# Nanobody mutations against a UspA family protein

The target is a nucleotide-binding universal stress UspA family protein from Betaproteobacteria.

Target sequence: MHKILVAVDGSASALRALDAILARVADLKSGAELHLVNVQYPLHGEVASFIDAAQIKQYHQEEGDRALAEAVQKVAAAGVPYVAKVRVGRPEQSLLEYVKEQGCSEMVLGAQGVGSFSSMLMGSVATKILHVSPCPVLLVR

Starting nanobody, numbered sequentially along the chain: EVQLVESGGGLVQAGGSLRLSCVASGITGGLYNVAWYRQPPGNERDWVATIYSTSLFYADSVKGRFTVSRDNAKNTLYLQMNSLEPEDTATYYCWDSDYPIWGQGTLVTVSS

This is the structural model for those sequences.
Amino acid sequence: MHKILVAVDGSASALRALDAILARVADLKSGAELHLVNVQYPLHGEVASFIDAAQIKQYHQEEGDRALAEAVQKVAAAGVPYVAKVRVGRPEQSLLEYVKEQGCSEMVLGAQGVGSFSSMLMGSVATKILHVSPCPVLLVR
Amino acid sequence: EVQLVESGGGLVQAGGSLRLSCVASGITGGLYNVAWYRQPPGNERDWVATIYSTSLFYADSVKGRFTVSRDNAKNTLYLQMNSLEPEDTATYYCWDSDYPIWGQGTLVTVSS
């Protein structure tokens, strides 16, 4: 079973990356398990001081679920085994930690992140991951 | 230890209805990302329906006929199957993403 991390940040680039890996794994008979991971930037500063830890956790989970929902639908429809996870922290660090924790053999990223005005720009997360990734990285424009 | 147990399968005539249940034990945090799949005889496992958080998704072949729901007080996932067709004949499995884990399945046979 190949565990493949797919980073999902709500961007069109991330969804194109998901489409690309789904097309690739559709031909695999040995099976693949997709790990759809969204990383939420932590609430901090004065906002965090006014709400308790349980409310912060619920907020991050709800925001991550919204970011993952379309990806979950696509993977479920494709019939590919998967898990969907929300992590809180810096995206590049959280994704690299996930790969190590779960033993992922590959990481799939959109080349652009949320808020990019040009599909020709590579996102800062993708750039940082490429420098240090312990496993192959598939970038999709 | 987490375990999923399906029930409610059986023989039904075309046009009929069945309600499947999947009881989860040993879980924490309720049924969050859960699904029904089915494996027709001699075929690969097909997706049927998913609950992800508060969103519901259905395969095109079952939309309008099947309804997925859950009761987190009972840790139970349901599949209401109406207007059954012979093509719905399959072993139905529940699945929970958080472990992940599959149930052992319940057989549904739809006769013409």

All structures and binding outcomes here are predictions, with no measurements behind them.

## Round 1: threonine 50 to isoleucine, tyrosine 52 to tryptophan, aspartate 98 to alanine

In the binder's CDR2, Tyr52 hydrogen-bonds to target Asp65 and packs against Asp65, Leu68, Ala69, Val72 and Ala84. Nearby Thr50 grazes target Val72, Ala76 and Tyr82, while Asp98 in CDR3 brushes target Lys85.

The variant ranks worse than the starting design, which remains the template. Its placement is uncertain, perhaps because tryptophan crowds a surface already covered by tyrosine.

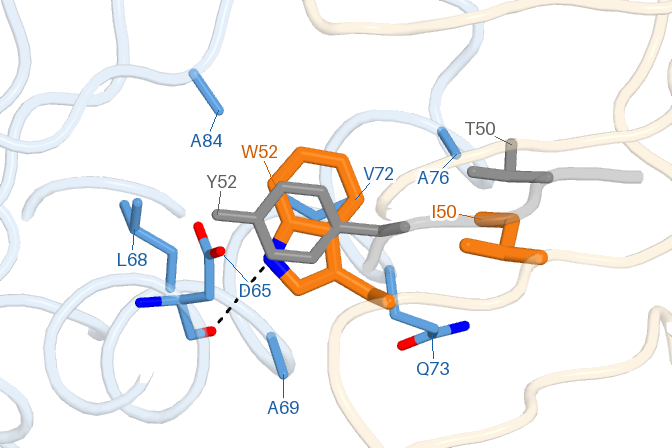
Tyrosine 52 to tryptophan and threonine 50 to isoleucine near target Asp65, Val72 and Ala76, with old side chains gray, new ones orange and target residues blue. Each close-up shows one of several predicted models, with close polar atoms joined by dashes; a bond that most other predictions lack is treated as absent in the text.

## Round 2: threonine 50 to tyrosine, tyrosine 52 to asparagine

Binder Thr50 only skims the target, whereas Tyr52 covers its helix from Asp65 to Val72.

This pair is predicted to be damaging, and no reliable pose emerges. Asparagine probably covers too little nonpolar surface, and a ring at 50 may not compensate.

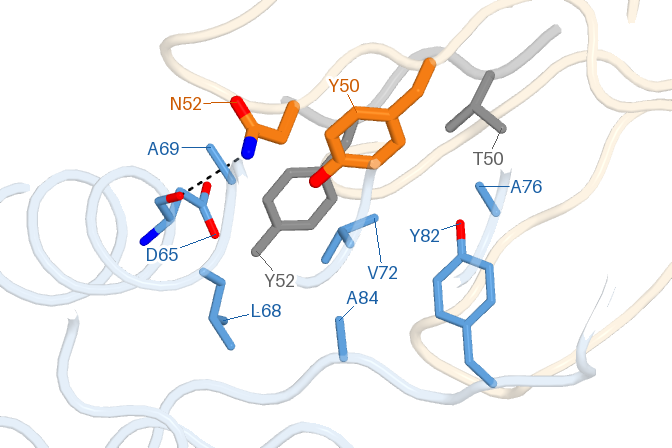
Tyrosine 52 to asparagine and threonine 50 to tyrosine near target Asp65, Val72 and Tyr82.

## Round 3: tyrosine 32 to methionine, phenylalanine 57 to threonine

Tyr32 in CDR1 packs against and hydrogen-bonds to target Gln61 and Asp65. Phe57 in CDR2 rests on target Gln73.

Against the template, the result ranks worse. The complex is unresolved, but methionine lacks the hydrogen-bonding hydroxyl and threonine offers little packing surface, so either could contribute.

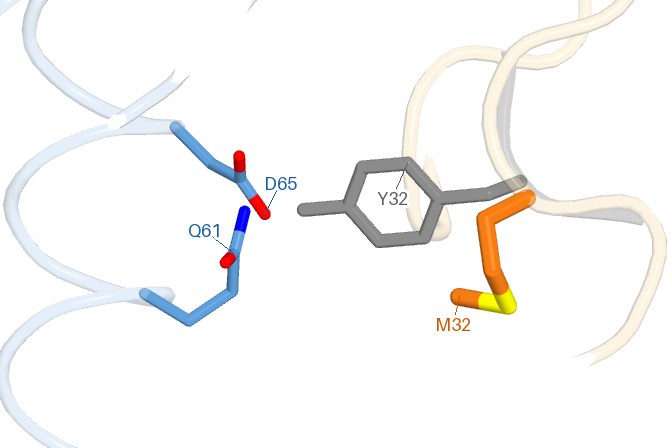
Tyrosine 32 to methionine beside target Gln61 and Asp65.

## Round 4: asparagine 33 to leucine, phenylalanine 57 to leucine, serine 97 to leucine

Asn33 in CDR1 hydrogen-bonds to target Tyr82, and binder Phe57 meets target Gln73. Ser97 in CDR3 lightly touches the target's Tyr82, Val83 and Ala84.

The three leucines are predicted to be damaging. With no dependable pose, a plausible cost is the hydrogen bond that a leucine side chain cannot make at 33.

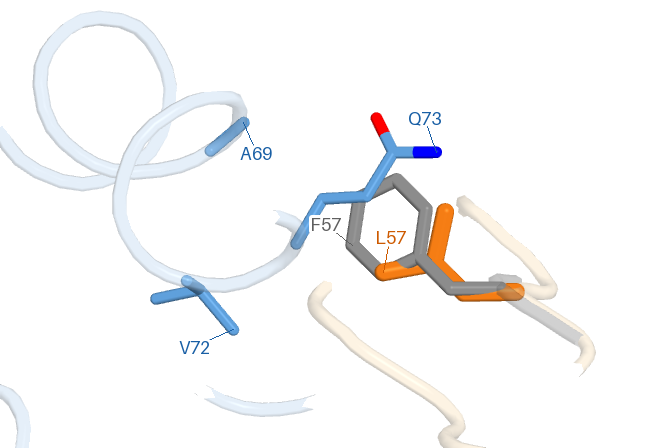
Phenylalanine 57 to leucine, overlaid on the earlier pose, near target Ala69, Val72 and Gln73.

## Round 5: phenylalanine 57 to tyrosine, serine 97 to lysine

The binder's Phe57 leans on target Gln73, and its Ser97 skirts the target strand around Tyr82.

This variant ranks far worse and cannot be placed with confidence. A long, charged lysine may fit poorly against the strand, although the added hydroxyl could also be responsible.

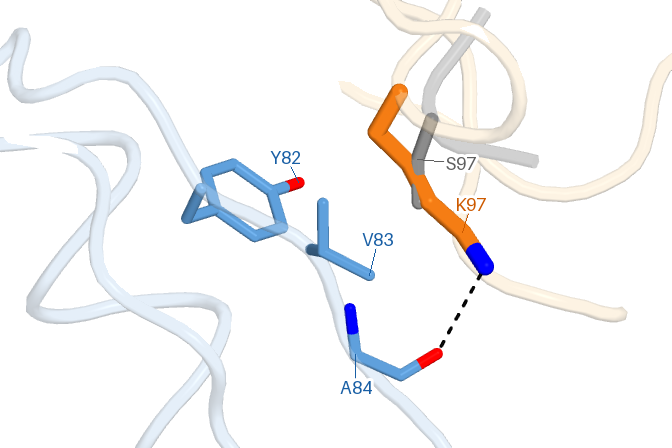
Serine 97 to lysine beside target Tyr82, Val83 and Ala84.

## Round 6: serine 53 to glycine, threonine 54 to serine, serine 55 to leucine

Within CDR2, Ser53 packs against and hydrogen-bonds to target Asp65. Thr54 and Ser55 make no lasting contact.

The prediction is that these mutations are damaging, and the binding geometry is unclear. Glycine removes a hydroxyl suited to the target's carboxylate and may loosen the loop.

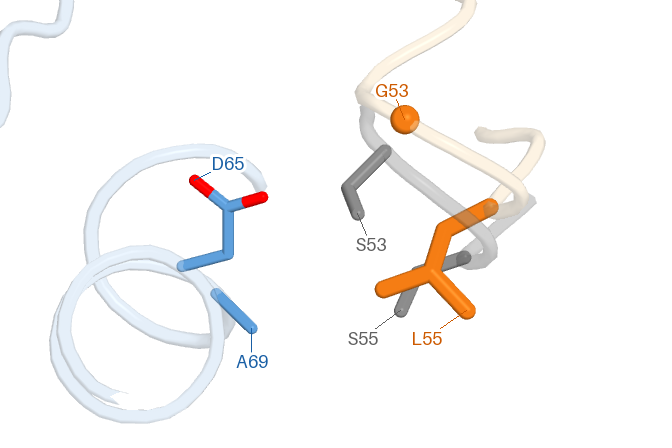
Serine 53 to glycine and serine 55 to leucine near target Asp65 and Ala69.

## Round 7: tyrosine 32 to phenylalanine, tyrosine 52 to lysine, proline 100 to glutamate

Both binder tyrosines hydrogen-bond to target Asp65, while Pro100 in CDR3 sits against target Val83.

Together the mutations are predicted to be severely damaging, leaving no trustworthy pose. Both hydroxyls disappear, and charges arrive where the binder met nonpolar surface, which is probably costly.

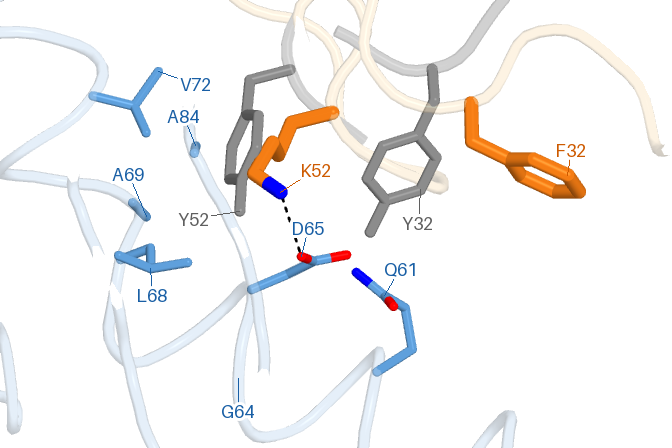
Tyrosine 52 to lysine and tyrosine 32 to phenylalanine near target Gln61, Asp65 and Leu68.

## Round 8: tyrosine 32 to leucine, tyrosine 52 to asparagine

These two binder rings share target Asp65, with Tyr32 also reaching target Gln61.

The double mutant ranks worse. Its contacts cannot be assigned, but the smaller side chains likely leave the target helix poorly covered.

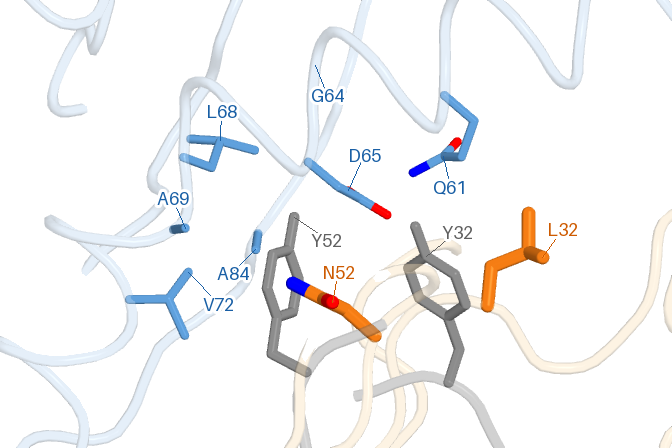
Tyrosine 52 to asparagine and tyrosine 32 to leucine near target Gln61, Asp65 and Val72.

## Round 9: serine 53 to proline, tryptophan 95 to serine, serine 97 to glutamate

Binder Ser53 bonds to target Asp65. In CDR3, Trp95 packs against target Tyr82, which Ser97 just reaches.

The combination ranks far worse, with no settled pose. Proline loses the hydroxyl and constrains the backbone, while removing tryptophan may undermine CDR3 itself.

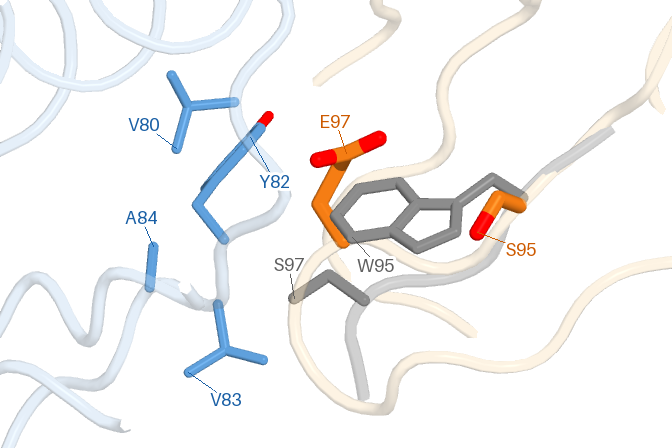
Serine 97 to glutamate and tryptophan 95 to serine, overlaid on the earlier pose, near target Tyr82, Val83 and Ala84.

## Round 10: phenylalanine 57 to leucine, serine 97 to proline

Binder Phe57 contacts the target helix at Gln73, and binder Ser97 grazes the strand at Tyr82.

These substitutions are predicted to be damaging, so the starting design is still the template. The pose is doubtful. Leucine may replace the flat ring poorly, or proline may distort CDR3.

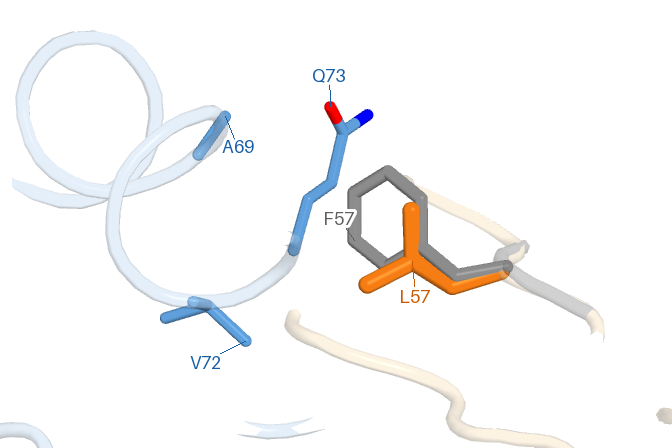
Phenylalanine 57 to leucine near target Ala69, Val72 and Gln73.

## Round 11: threonine 54 to serine, aspartate 98 to serine

Thr54 in CDR2 has no stable partner, and Asp98 in CDR3 only brushes target Lys85.

The pair is predicted to be strongly advantageous and becomes the template. Neither serine makes a steady target contact. Elsewhere, binder Phe57 gains packing against target Ala69, and binder Pro100 loses target Val83. The loops may settle differently, but the contacts do not explain so large a gain or assign it to either mutation.

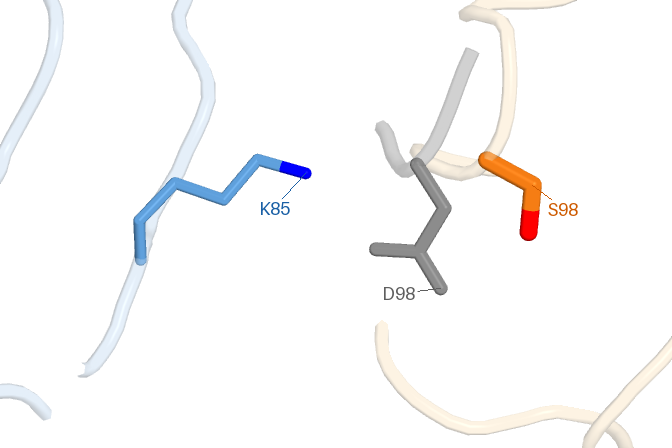
Aspartate 98 to serine near target Lys85.

## Round 12: tyrosine 52 to phenylalanine, phenylalanine 57 to serine

Binder Tyr52 still bonds to target Asp65 and covers the adjoining nonpolar patch. Binder Phe57 now spans target Ala69 and Gln73.

Compared with the new template, this ranks far worse. No convincing pose forms, possibly because serine cannot replace the ring's packing, though the hydroxyl at 52 is also gone.

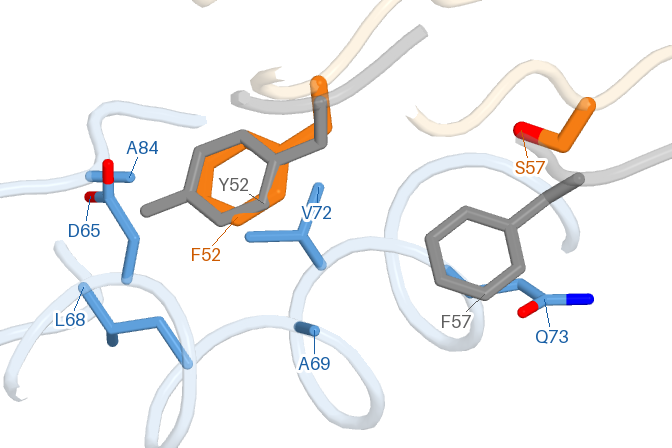
Tyrosine 52 to phenylalanine and phenylalanine 57 to serine near target Asp65, Ala69 and Gln73.

## Round 13: asparagine 33 to aspartate, tyrosine 52 to phenylalanine, phenylalanine 57 to serine

Binder Asn33 hydrogen-bonds to target Tyr82, while the binder's Tyr52 and Phe57 lie along the target helix.

The set is predicted to be highly damaging, and its placement is unreliable. Aspartate appears unable to offset the two mutations shared with round 12.

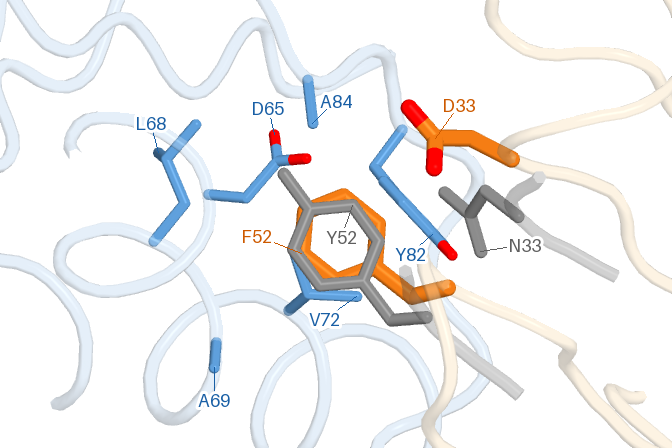
Tyrosine 52 to phenylalanine and asparagine 33 to aspartate near target Asp65, Leu68 and Tyr82.

## Round 14: asparagine 33 to aspartate, tyrosine 52 to phenylalanine, serine 97 to asparagine

Binder Asn33 and Tyr52 hydrogen-bond to target Tyr82 and Asp65, respectively. Binder Ser97 has no persistent contact in this template.

The variant ranks better, and all three mutations enter the template. Binder Asp33 keeps the hydrogen bond to target Tyr82 and adds packing. Binder Asn97 also packs against Tyr82 and bonds to its backbone, while binder Trp95 loses its packing there. Phe52 gives up the Asp65 hydrogen bond but keeps the tyrosine's packing partners.

A closer grip on Tyr82 may explain the gain, although no mutation is isolated. Phenylalanine at 52 is tolerated here, which casts suspicion on Ser57 in rounds 12 and 13, though those also lack Asn97.

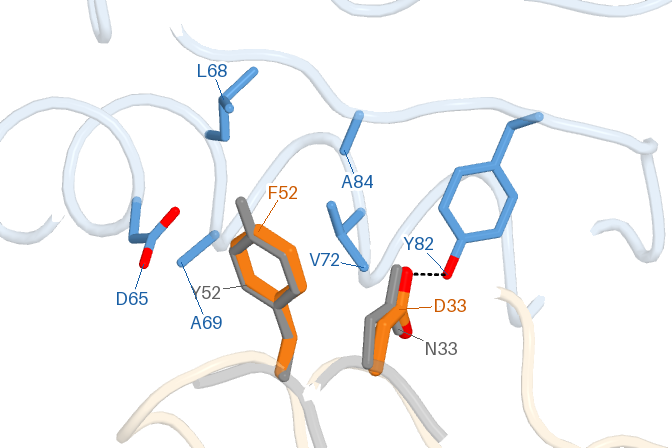
Tyrosine 52 to phenylalanine and asparagine 33 to aspartate beside target Asp65, Val72 and Tyr82.

## Round 15: phenylalanine 52 to histidine, serine 53 to proline, serine 55 to alanine

In CDR2, Phe52 covers the patch around target Leu68 and Val72, Ser53 bonds to target Asp65, and Ser55 grazes target Ala69.

These changes rank far worse and give no clear pose. Histidine is probably too polar for the patch, and proline again removes a hydrogen-bond donor.

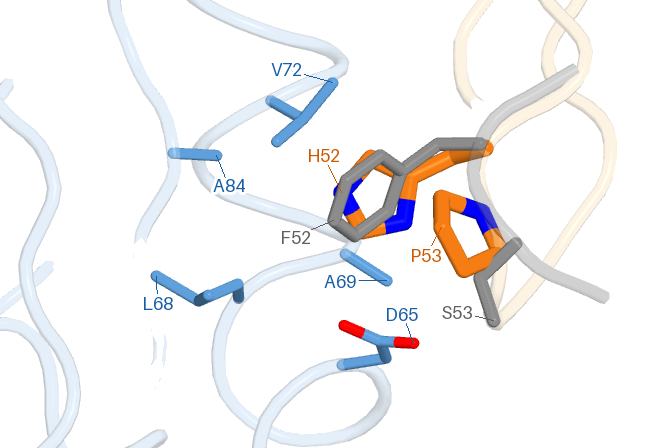
Phenylalanine 52 to histidine and serine 53 to proline, overlaid on the earlier pose, near target Asp65, Leu68 and Val72.

## Round 16: threonine 50 to valine, phenylalanine 52 to tryptophan, serine 55 to alanine

Binder Thr50 and Ser55 skim target Ala76 and Ala69, respectively, flanking Phe52 on its largely nonpolar patch.

The mutations are predicted to be very damaging, and the template stands. The complex is again uncertain. As in round 1, tryptophan may be too bulky, but both variants also replace Thr50.

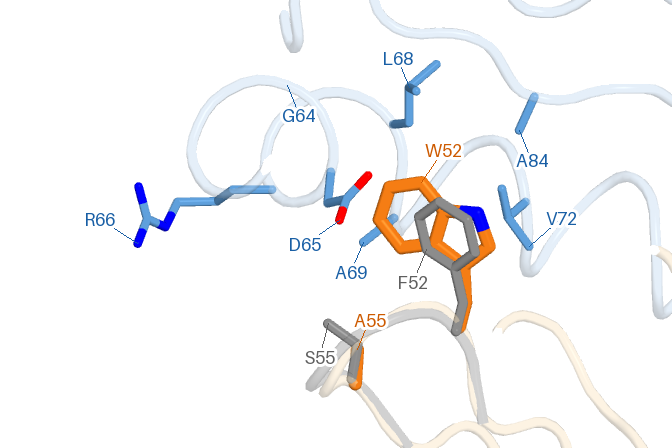
Phenylalanine 52 to tryptophan and serine 55 to alanine near target Asp65, Ala69 and Val72.

## What the predictions favor

The best design comes from round 14. It carries Asp33, Phe52, Ser54, Asn97 and Ser98, has a confidently predicted interface, and ranks far better than the start.

Final sequence: EVQLVESGGGLVQAGGSLRLSCVASGITGGLYDVAWYRQPPGNERDWVATIFSSSLFYADSVKGRFTVSRDNAKNTLYLQMNSLEPEDTATYYCWDNSYPIWGQGTLVTVSS

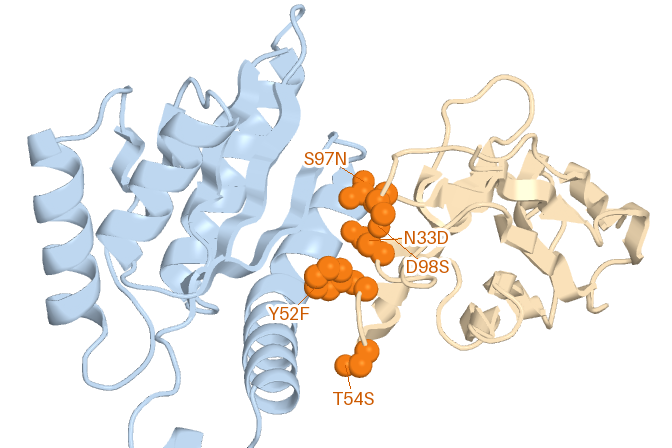
The whole final complex, with the target pale blue, the binder pale orange and side chains that differ from the start as orange spheres.

Along the target helix, the predictions favor hydroxyl donors for Asp65, supplied by binder Tyr32 and Ser53, with Tyr32 also bonding to target Gln61. Binder position 52 suits phenylalanine or tyrosine, covering target Leu68, Ala69, Val72 and Ala84. Binder Phe57 packs against target Ala69 and Gln73, and framework Trp47, never mutated, covers target Ala76 and Ala77.

At the target strand, compact polar residues are favored around Tyr82: binder Asp33 and Asn97. Serines at binder positions 54 and 98 are favored as a pair, without steady contacts.

The predictions discourage replacing binder Tyr32, Ser53 or Phe57, putting tryptophan, histidine, asparagine or lysine at 52, and putting long side chains or proline at 97. Every variant changes several residues, so these cautions about single positions remain inferences.